Biochemist: This site on the nuclease mixes lysines and arginines with exposed leucines, a valine and glycine-containing loops. How does a minibinder satisfy charges, greasy side chains and polar backbone all at once?

The target sequence is: MEKDIERWLGNQLKNLGCIYMKFVSPGNDGVPDRIIILPGGLVVFAELKGKKGRLRPNQRVQIERMRKLGASVSVVTGKLGATLFVDDIRRAIHELSSTRISKDSNSKNH

The starting binder is: MKEEFRKELLEALEFYKETSEPSELFQVVENYSDDKELEEKINQFIDLFKRLPSLSKEEFIEEMEKIIQ

Structure prediction before any mutation:
């Protein structure tokens, strides 16, 4: 992924209140490039691809394994992909906020 | 629509059908976004992609195929 698109993506996620970090797991091939922690505690992984980037076989295997366990893993390709990914994260944050409001109301009943 | 664009879209759509992963469709549309002869089609695809979260997989595929035709 181009450096300016990657920087823009990181800035958008930080502006939404996310933690956005490089993800590294020594000894585990094909892990996604980034880990994102949303307000509300949801964790999302992202694999960043440039214009002609394709998932390598070990990346596909690892992403499939993670998705099978219920982990949220997105493949983010190019400027359009990054824009749509930010929109997905924004929507997820809104849904988590709605759930948290309901949960807080239930807690106050004690 | 240009034949090479159509071919790449159909390949990316097949990948989406198999995997539910739309990122290759986004990349194909972005790769052709500077082509002024395709501007109207490109805008239709981008508007559809923005609606993807509100569509079922089948609805999205149907709308993709309508624009590709």

Structural biologist: We can follow that through a series of variants, each made from the running best and compared with it. Every structure is predicted and every effect comes from comparing modelled interfaces, so nothing here is measured. The starting binder has no reliable placement on the target.

Biochemist: What does V29W, in the binder's second helix, do?

Structural biologist: It ranks lower than the start. Tryptophan offers much more hydrophobic surface than valine, but neither design docks convincingly, so contacts cannot explain the drop. Valine stays.

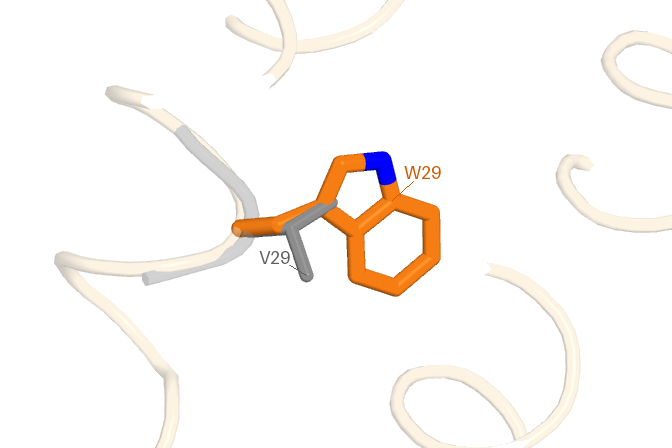
V29W, with the old binder laid onto the new pose, the old side chain gray and the new one orange; target residues, blue in close-ups, are too distant to appear. In every panel, a dashed line is a polar contact in that particular model; the text goes by what most predictions agree on, which may be fewer bonds.

Biochemist: And E21K in a binder loop, together with F26I in helix 2?

Structural biologist: The pair ranks about level with the start and is not kept. I26 lies against target L80 and L84, while K21 puts a positive charge near target R67. A favorable contact may offset a repulsion, but the two effects are not separated.

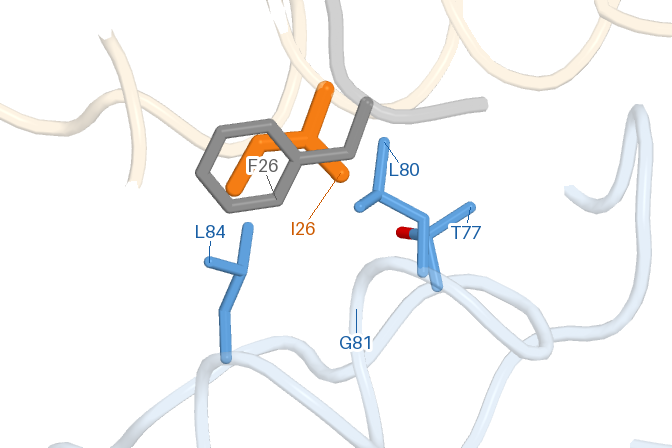
F26I, with target T77, L80, G81 and L84.

Biochemist: What if that loop keeps its charge, with E21D?

Structural biologist: That is predicted to be harmless, with no gain either. The acid is one carbon shorter and the binder's placement remains uncertain. The start is still the running best.

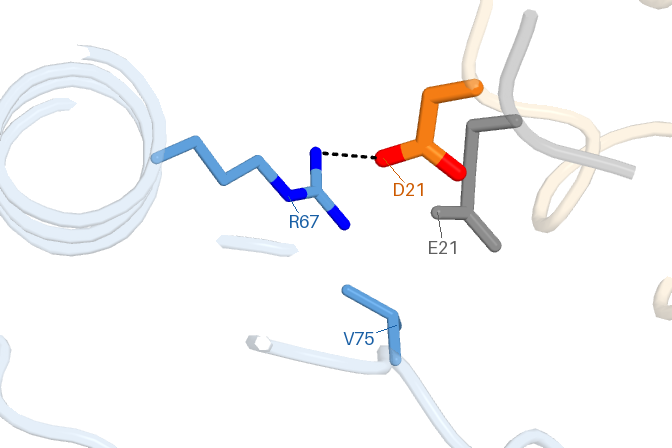
E21D, with target R67 and V75.

Biochemist: How does E24Y, in helix 2, fare?

Structural biologist: It scores far above the start and becomes the running best. The binder now has a defined pose, with Y24 resting against target R54 and hydrogen bonding to the backbone of target L55. An aromatic ring offers a broad surface for arginine to lie along, which plausibly anchors the helix at this target loop.

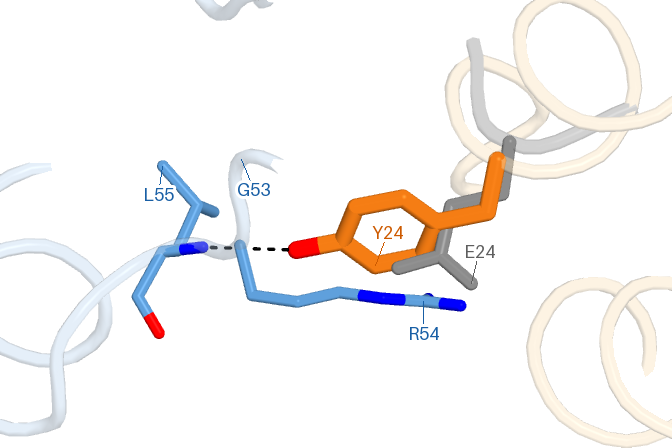
E24Y, with target G53, R54 and L55.

Biochemist: With Y24 in place, what about E21L in the loop and N31W in helix 2?

Structural biologist: Together they rank far lower and are dropped. In the running best, E21 forms a salt bridge with target R67 and touches target V75, while N31 hydrogen bonds to the backbone of target K51. With both replaced by hydrophobic residues, the pose becomes unreliable again. Either loss could be responsible.

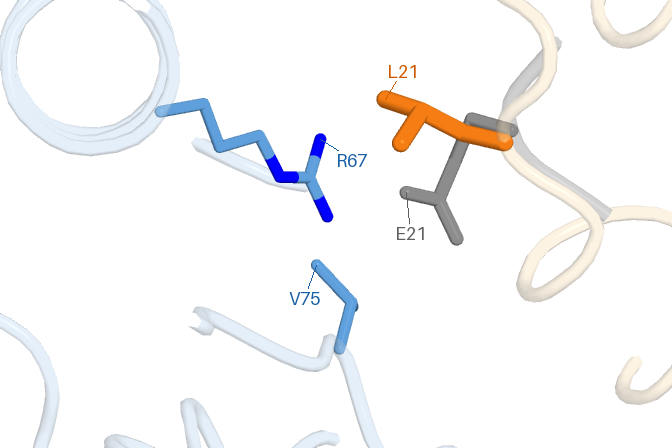
E21L, with the variant laid onto the earlier design's pose beside target R67 and V75.

Biochemist: What happens with S23A and F26Y, both in helix 2?

Structural biologist: This variant ranks higher, and both mutations carry forward. A23 gives up serine's packing against target T77, but still touches target V75 and hydrogen bonds to T77 through its backbone. Y26 keeps phenylalanine's contacts with target L80 and L84 and adds G81. Binder E18 also gains a salt bridge to target R60. The binder may be seating more closely, though neither mutation can take the credit alone.

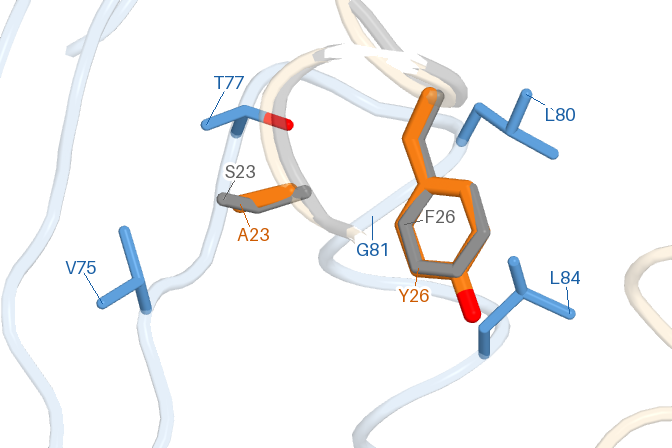
F26Y and S23A, with target V75, T77, L80, G81 and L84.

Biochemist: Suppose position 24 now returns to glutamate, with Y24E.

Structural biologist: It scores far below the running best. E24 does form a salt bridge with target R54, but the ring's packing and its hydrogen bond to target L55 disappear. Elsewhere, binder E18, A23 and Q27 lose their bonds to target R60, T77 and G50, respectively. The charge pair seems unable to hold the binder as a ring does, so Y24 stays.

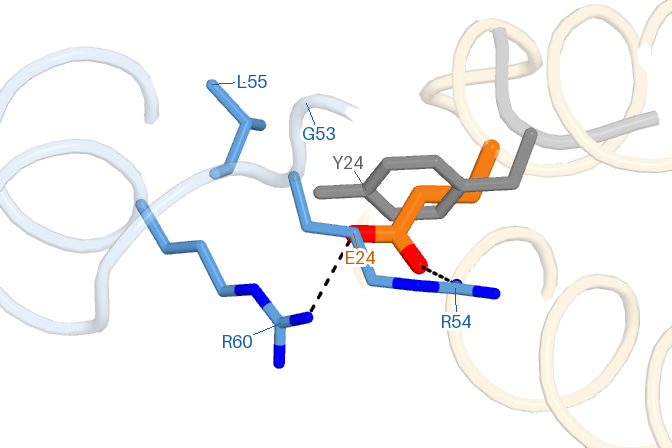
Y24E, with target G53, R54, L55 and R60.

Biochemist: And an acid in helix 1, T19D?

Structural biologist: It is predicted to be harmful and is left behind. T19 only grazes target R60, whereas D19 forms a salt bridge with it, so the contacts do not explain the result. Aspartate's cost in desolvation or helix stability is one possibility.

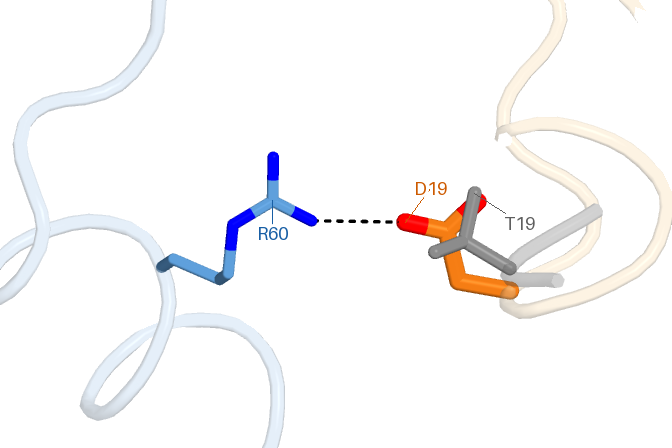
T19D, with target R60.

Biochemist: What do two serines in helix 2, A23S and N31S, do?

Structural biologist: They rank lower, and neither is kept. S23 regains its packing against target T77, but the short S31 loses asparagine's hydrogen bond to the backbone of target K51. Binder Q27 loses its bond there too, while E18 parts from target R60 and Y26 from target G81. A looser grip on the loop is a reasonable inference, but either serine could contribute.

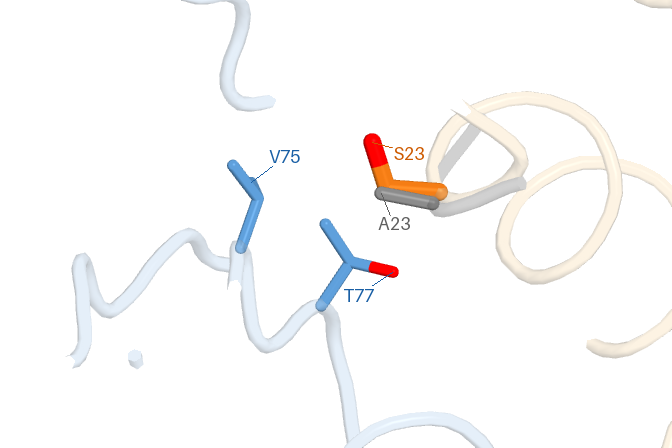
A23S, with target V75 and T77.

Biochemist: How about Q27A in helix 2 with F49K in helix 3?

Structural biologist: That combination is predicted to be very harmful and is discarded. Q27 hydrogen bonds to the backbone of target G50, K51 and G53 and leans on K51 and T77, while binder F49 covers target L80 and L84. Alanine has no amide to offer, and lysine brings a charge to a greasy patch. No dependable pose survives, and both changes are plausible causes.

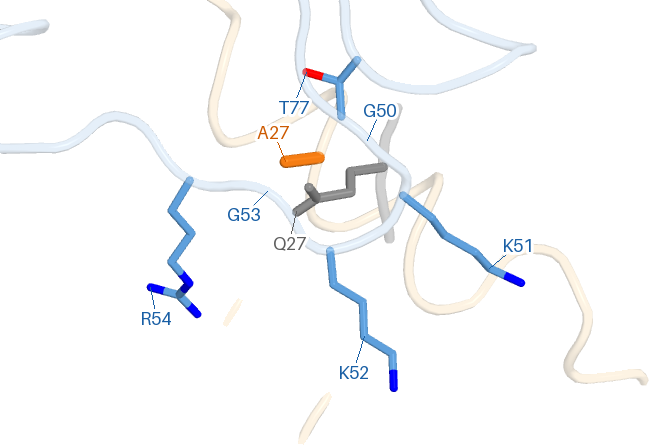
Q27A, with target G50, K51, K52, G53, R54 and T77.

Biochemist: And A23I in helix 2, paired with K50N in helix 3?

Structural biologist: The pair scores below the running best, which stands. I23 reaches target K49, L55, V75 and T77, but loses alanine's backbone hydrogen bond to T77. Binder N50 meets target L84 more fully than lysine does, and Q27 gains a bond to target T77. However, Y26 leaves target L80 and G81, and E18 loses target R60. Bulk at position 23 may shift the helix, although that mutation is not isolated.

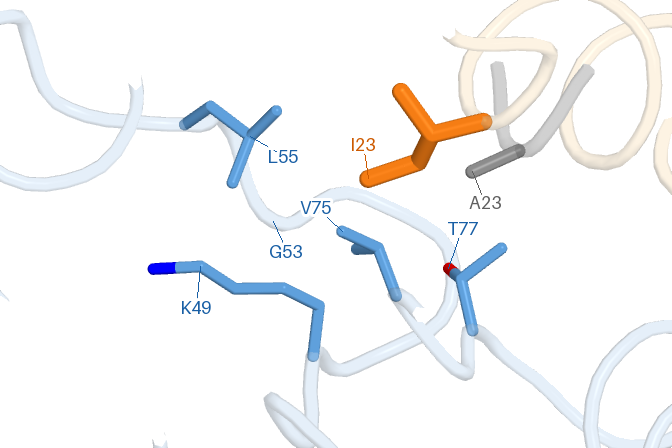
A23I, with target K49, G53, L55, V75 and T77.

Biochemist: What does K50I do by itself?

Structural biologist: It ranks about the same and is not adopted. Like lysine, isoleucine just brushes target L84, and binder I46 loses contact with target L80. Position 50 seems too peripheral for a greasier side chain to pay off.

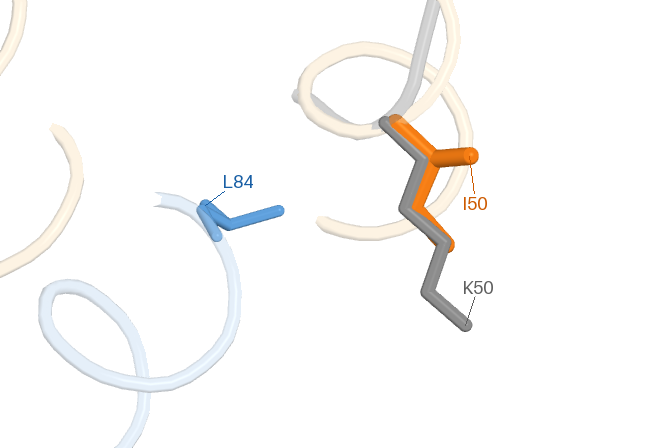
K50I, with target L84.

Biochemist: And at its neighbor, F49V?

Structural biologist: That ranks far lower, so F49 stays. Valine still touches target L84 but no longer reaches L80. Binder I46 also loses target L80, Y26 loses target G81, and E18 loses its bridge to target R60. Being hydrophobic is apparently not enough here, and phenylalanine's reach may support the surrounding contacts.

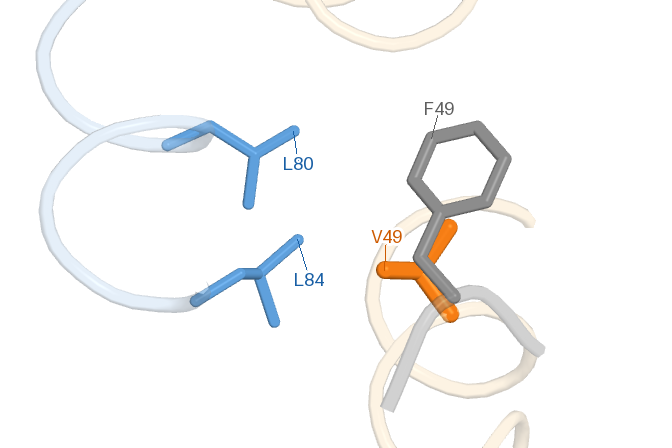
F49V, with target L80 and L84.

Biochemist: What about E58Q and I67L, in helix 4?

Structural biologist: They are predicted to be harmless but bring no advantage, so the running best is unchanged. Neither position consistently meets the target before or after, which probably explains why removing a charge and reshaping a hydrophobic side chain matter so little.

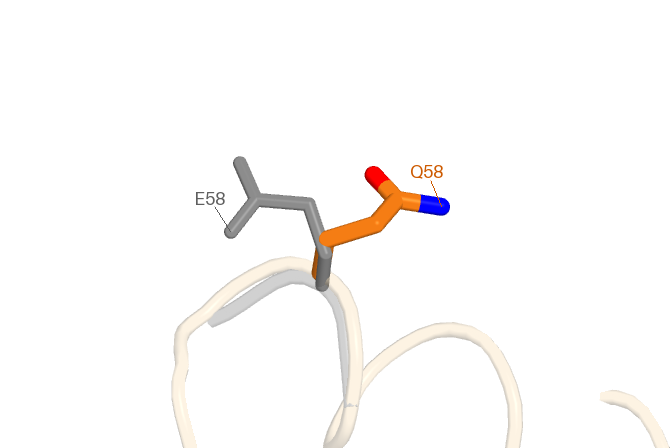
E58Q, with no target residue near enough to be drawn.

Biochemist: What if Y24 loses its hydroxyl, with Y24F?

Structural biologist: It scores above the running best and replaces it. The hydrogen bond to the backbone of target L55 goes, but the ring keeps target R54 and now nestles against L55, V75 and T77 as well. I infer that the ring supplies most of tyrosine's benefit, and fits this largely nonpolar patch better without a hydroxyl to satisfy.

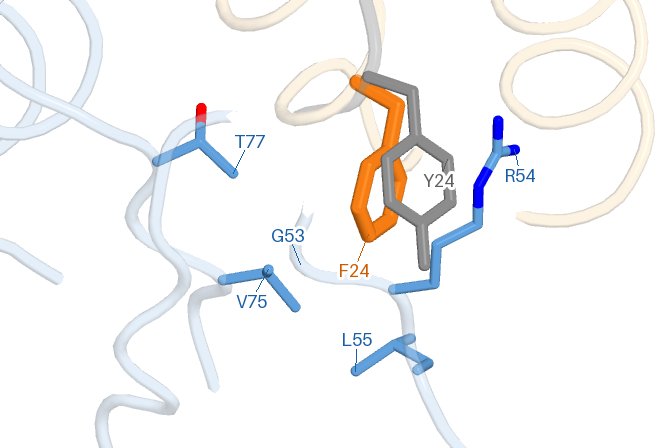
Y24F, with target G53, R54, L55, V75 and T77.

Biochemist: From there, how do F15I in helix 1 and E30H in helix 2 fare?

Structural biologist: They rank far lower and are rejected. F15 lies against target R60, a contact isoleucine does not maintain. E30 fits along target G78, K79 and L80 and hydrogen bonds to the backbone of the latter two, whereas H30 retains only packing against L80. A carboxylate should suit this spot, since backbone NH groups are exposed where a helix begins. Binder F49 gains target L84, but E18 loses target R60 and F24 loses target T77. The blame cannot be divided between the mutations.

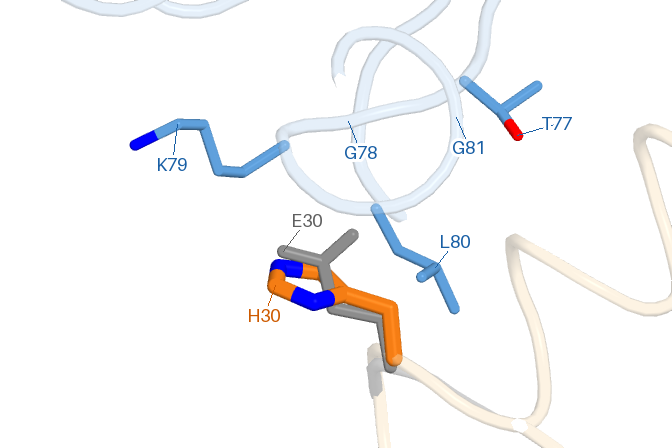
E30H, with target T77, G78, K79, L80 and G81.

Biochemist: And F15L together with Y26M?

Structural biologist: This pair is predicted to be harmful, so both rings remain. L15 has no lasting contact with target R60, and binder E18 loses its bridge to that arginine. M26 keeps target L84 but gives up L80 and G81. Flat rings may cover these surfaces better, though neither replacement is seen alone.

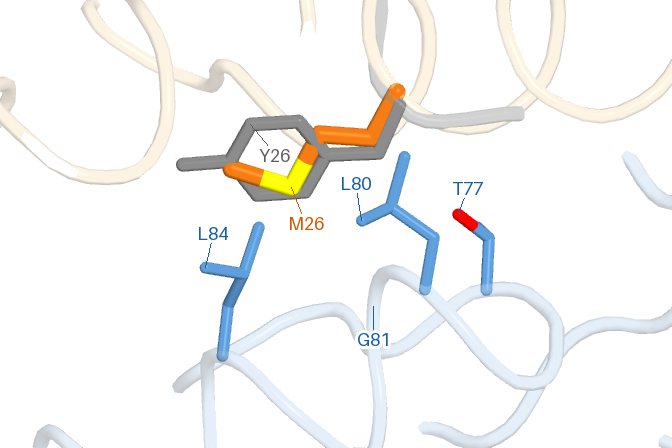
Y26M, with target T77, L80, G81 and L84.

Biochemist: What comes of F24I with E30Q, both in helix 2?

Structural biologist: The variant scores far below the running best and is set aside. I24 merely skims target R54 and loses the ring's other contacts. Q30 preserves the bonds to the backbone of target K79 and L80 and adds one to T77. Binder F15 and E18 both lose target R60, and A23 loses its bond to target T77. The contacts point toward the missing ring, but removing the charge at position 30 may also matter.

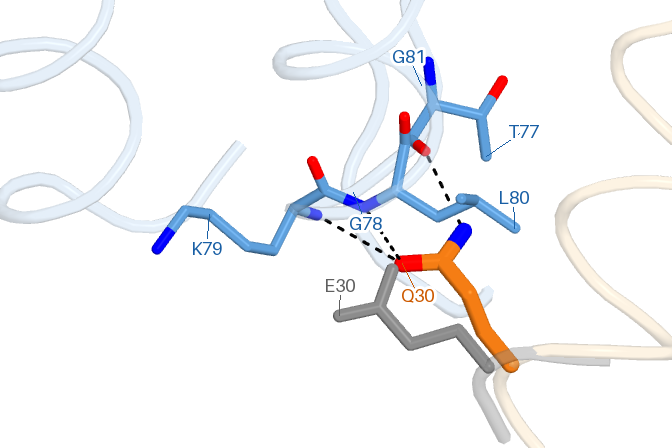
E30Q, with target T77, G78, K79, L80 and G81.

Biochemist: Which design is best overall?

Structural biologist: The one carrying S23A, E24F and F26Y relative to the start. It ranks far higher than the starting binder and has a confidently predicted interface.

Its sequence is: MKEEFRKELLEALEFYKETSEPAFLYQVVENYSDDKELEEKINQFIDLFKRLPSLSKEEFIEEMEKIIQ

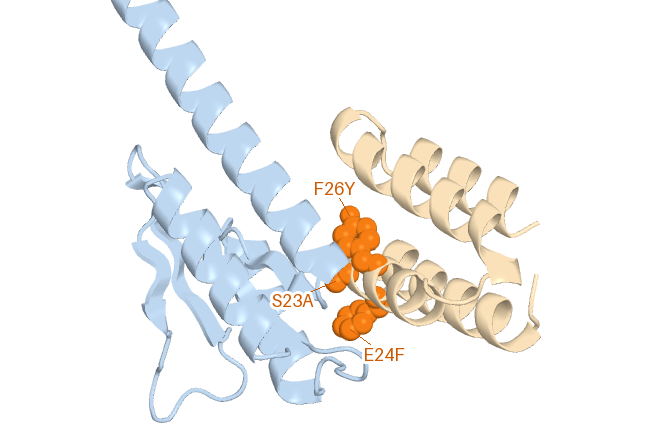
The whole final complex, with the target pale blue, the binder pale orange and side chains that differ from the start as orange spheres.

Biochemist: So what does this target want from a binder?

Structural biologist: The predictions favor an interface centered on helix 2. The clearest preference is for an aromatic ring at binder position 24, with phenylalanine the best of those tried, against target R54, L55, V75 and T77. A single mutation also supports the large ring of F49, reaching from helix 3 to target L80.

Paired mutations suggest the rest less firmly. They favor a small A23 beside target V75, Y26 across target L80, G81 and L84, and F15 against target R60. They also favor polar side chains that bond to the target's backbone, namely Q27 and N31 at the loop around K51, and E30 at K79 and L80. Around these, binder E18 and E21 pair with target R60 and R67, and binder P53 rests against target R91.

The predictions argue against trading those rings for smaller or charged residues, or removing the groups that bond to backbone. They also discourage adding an acid just because an arginine is near, since D19 and E24 each make a salt bridge and still rank lower.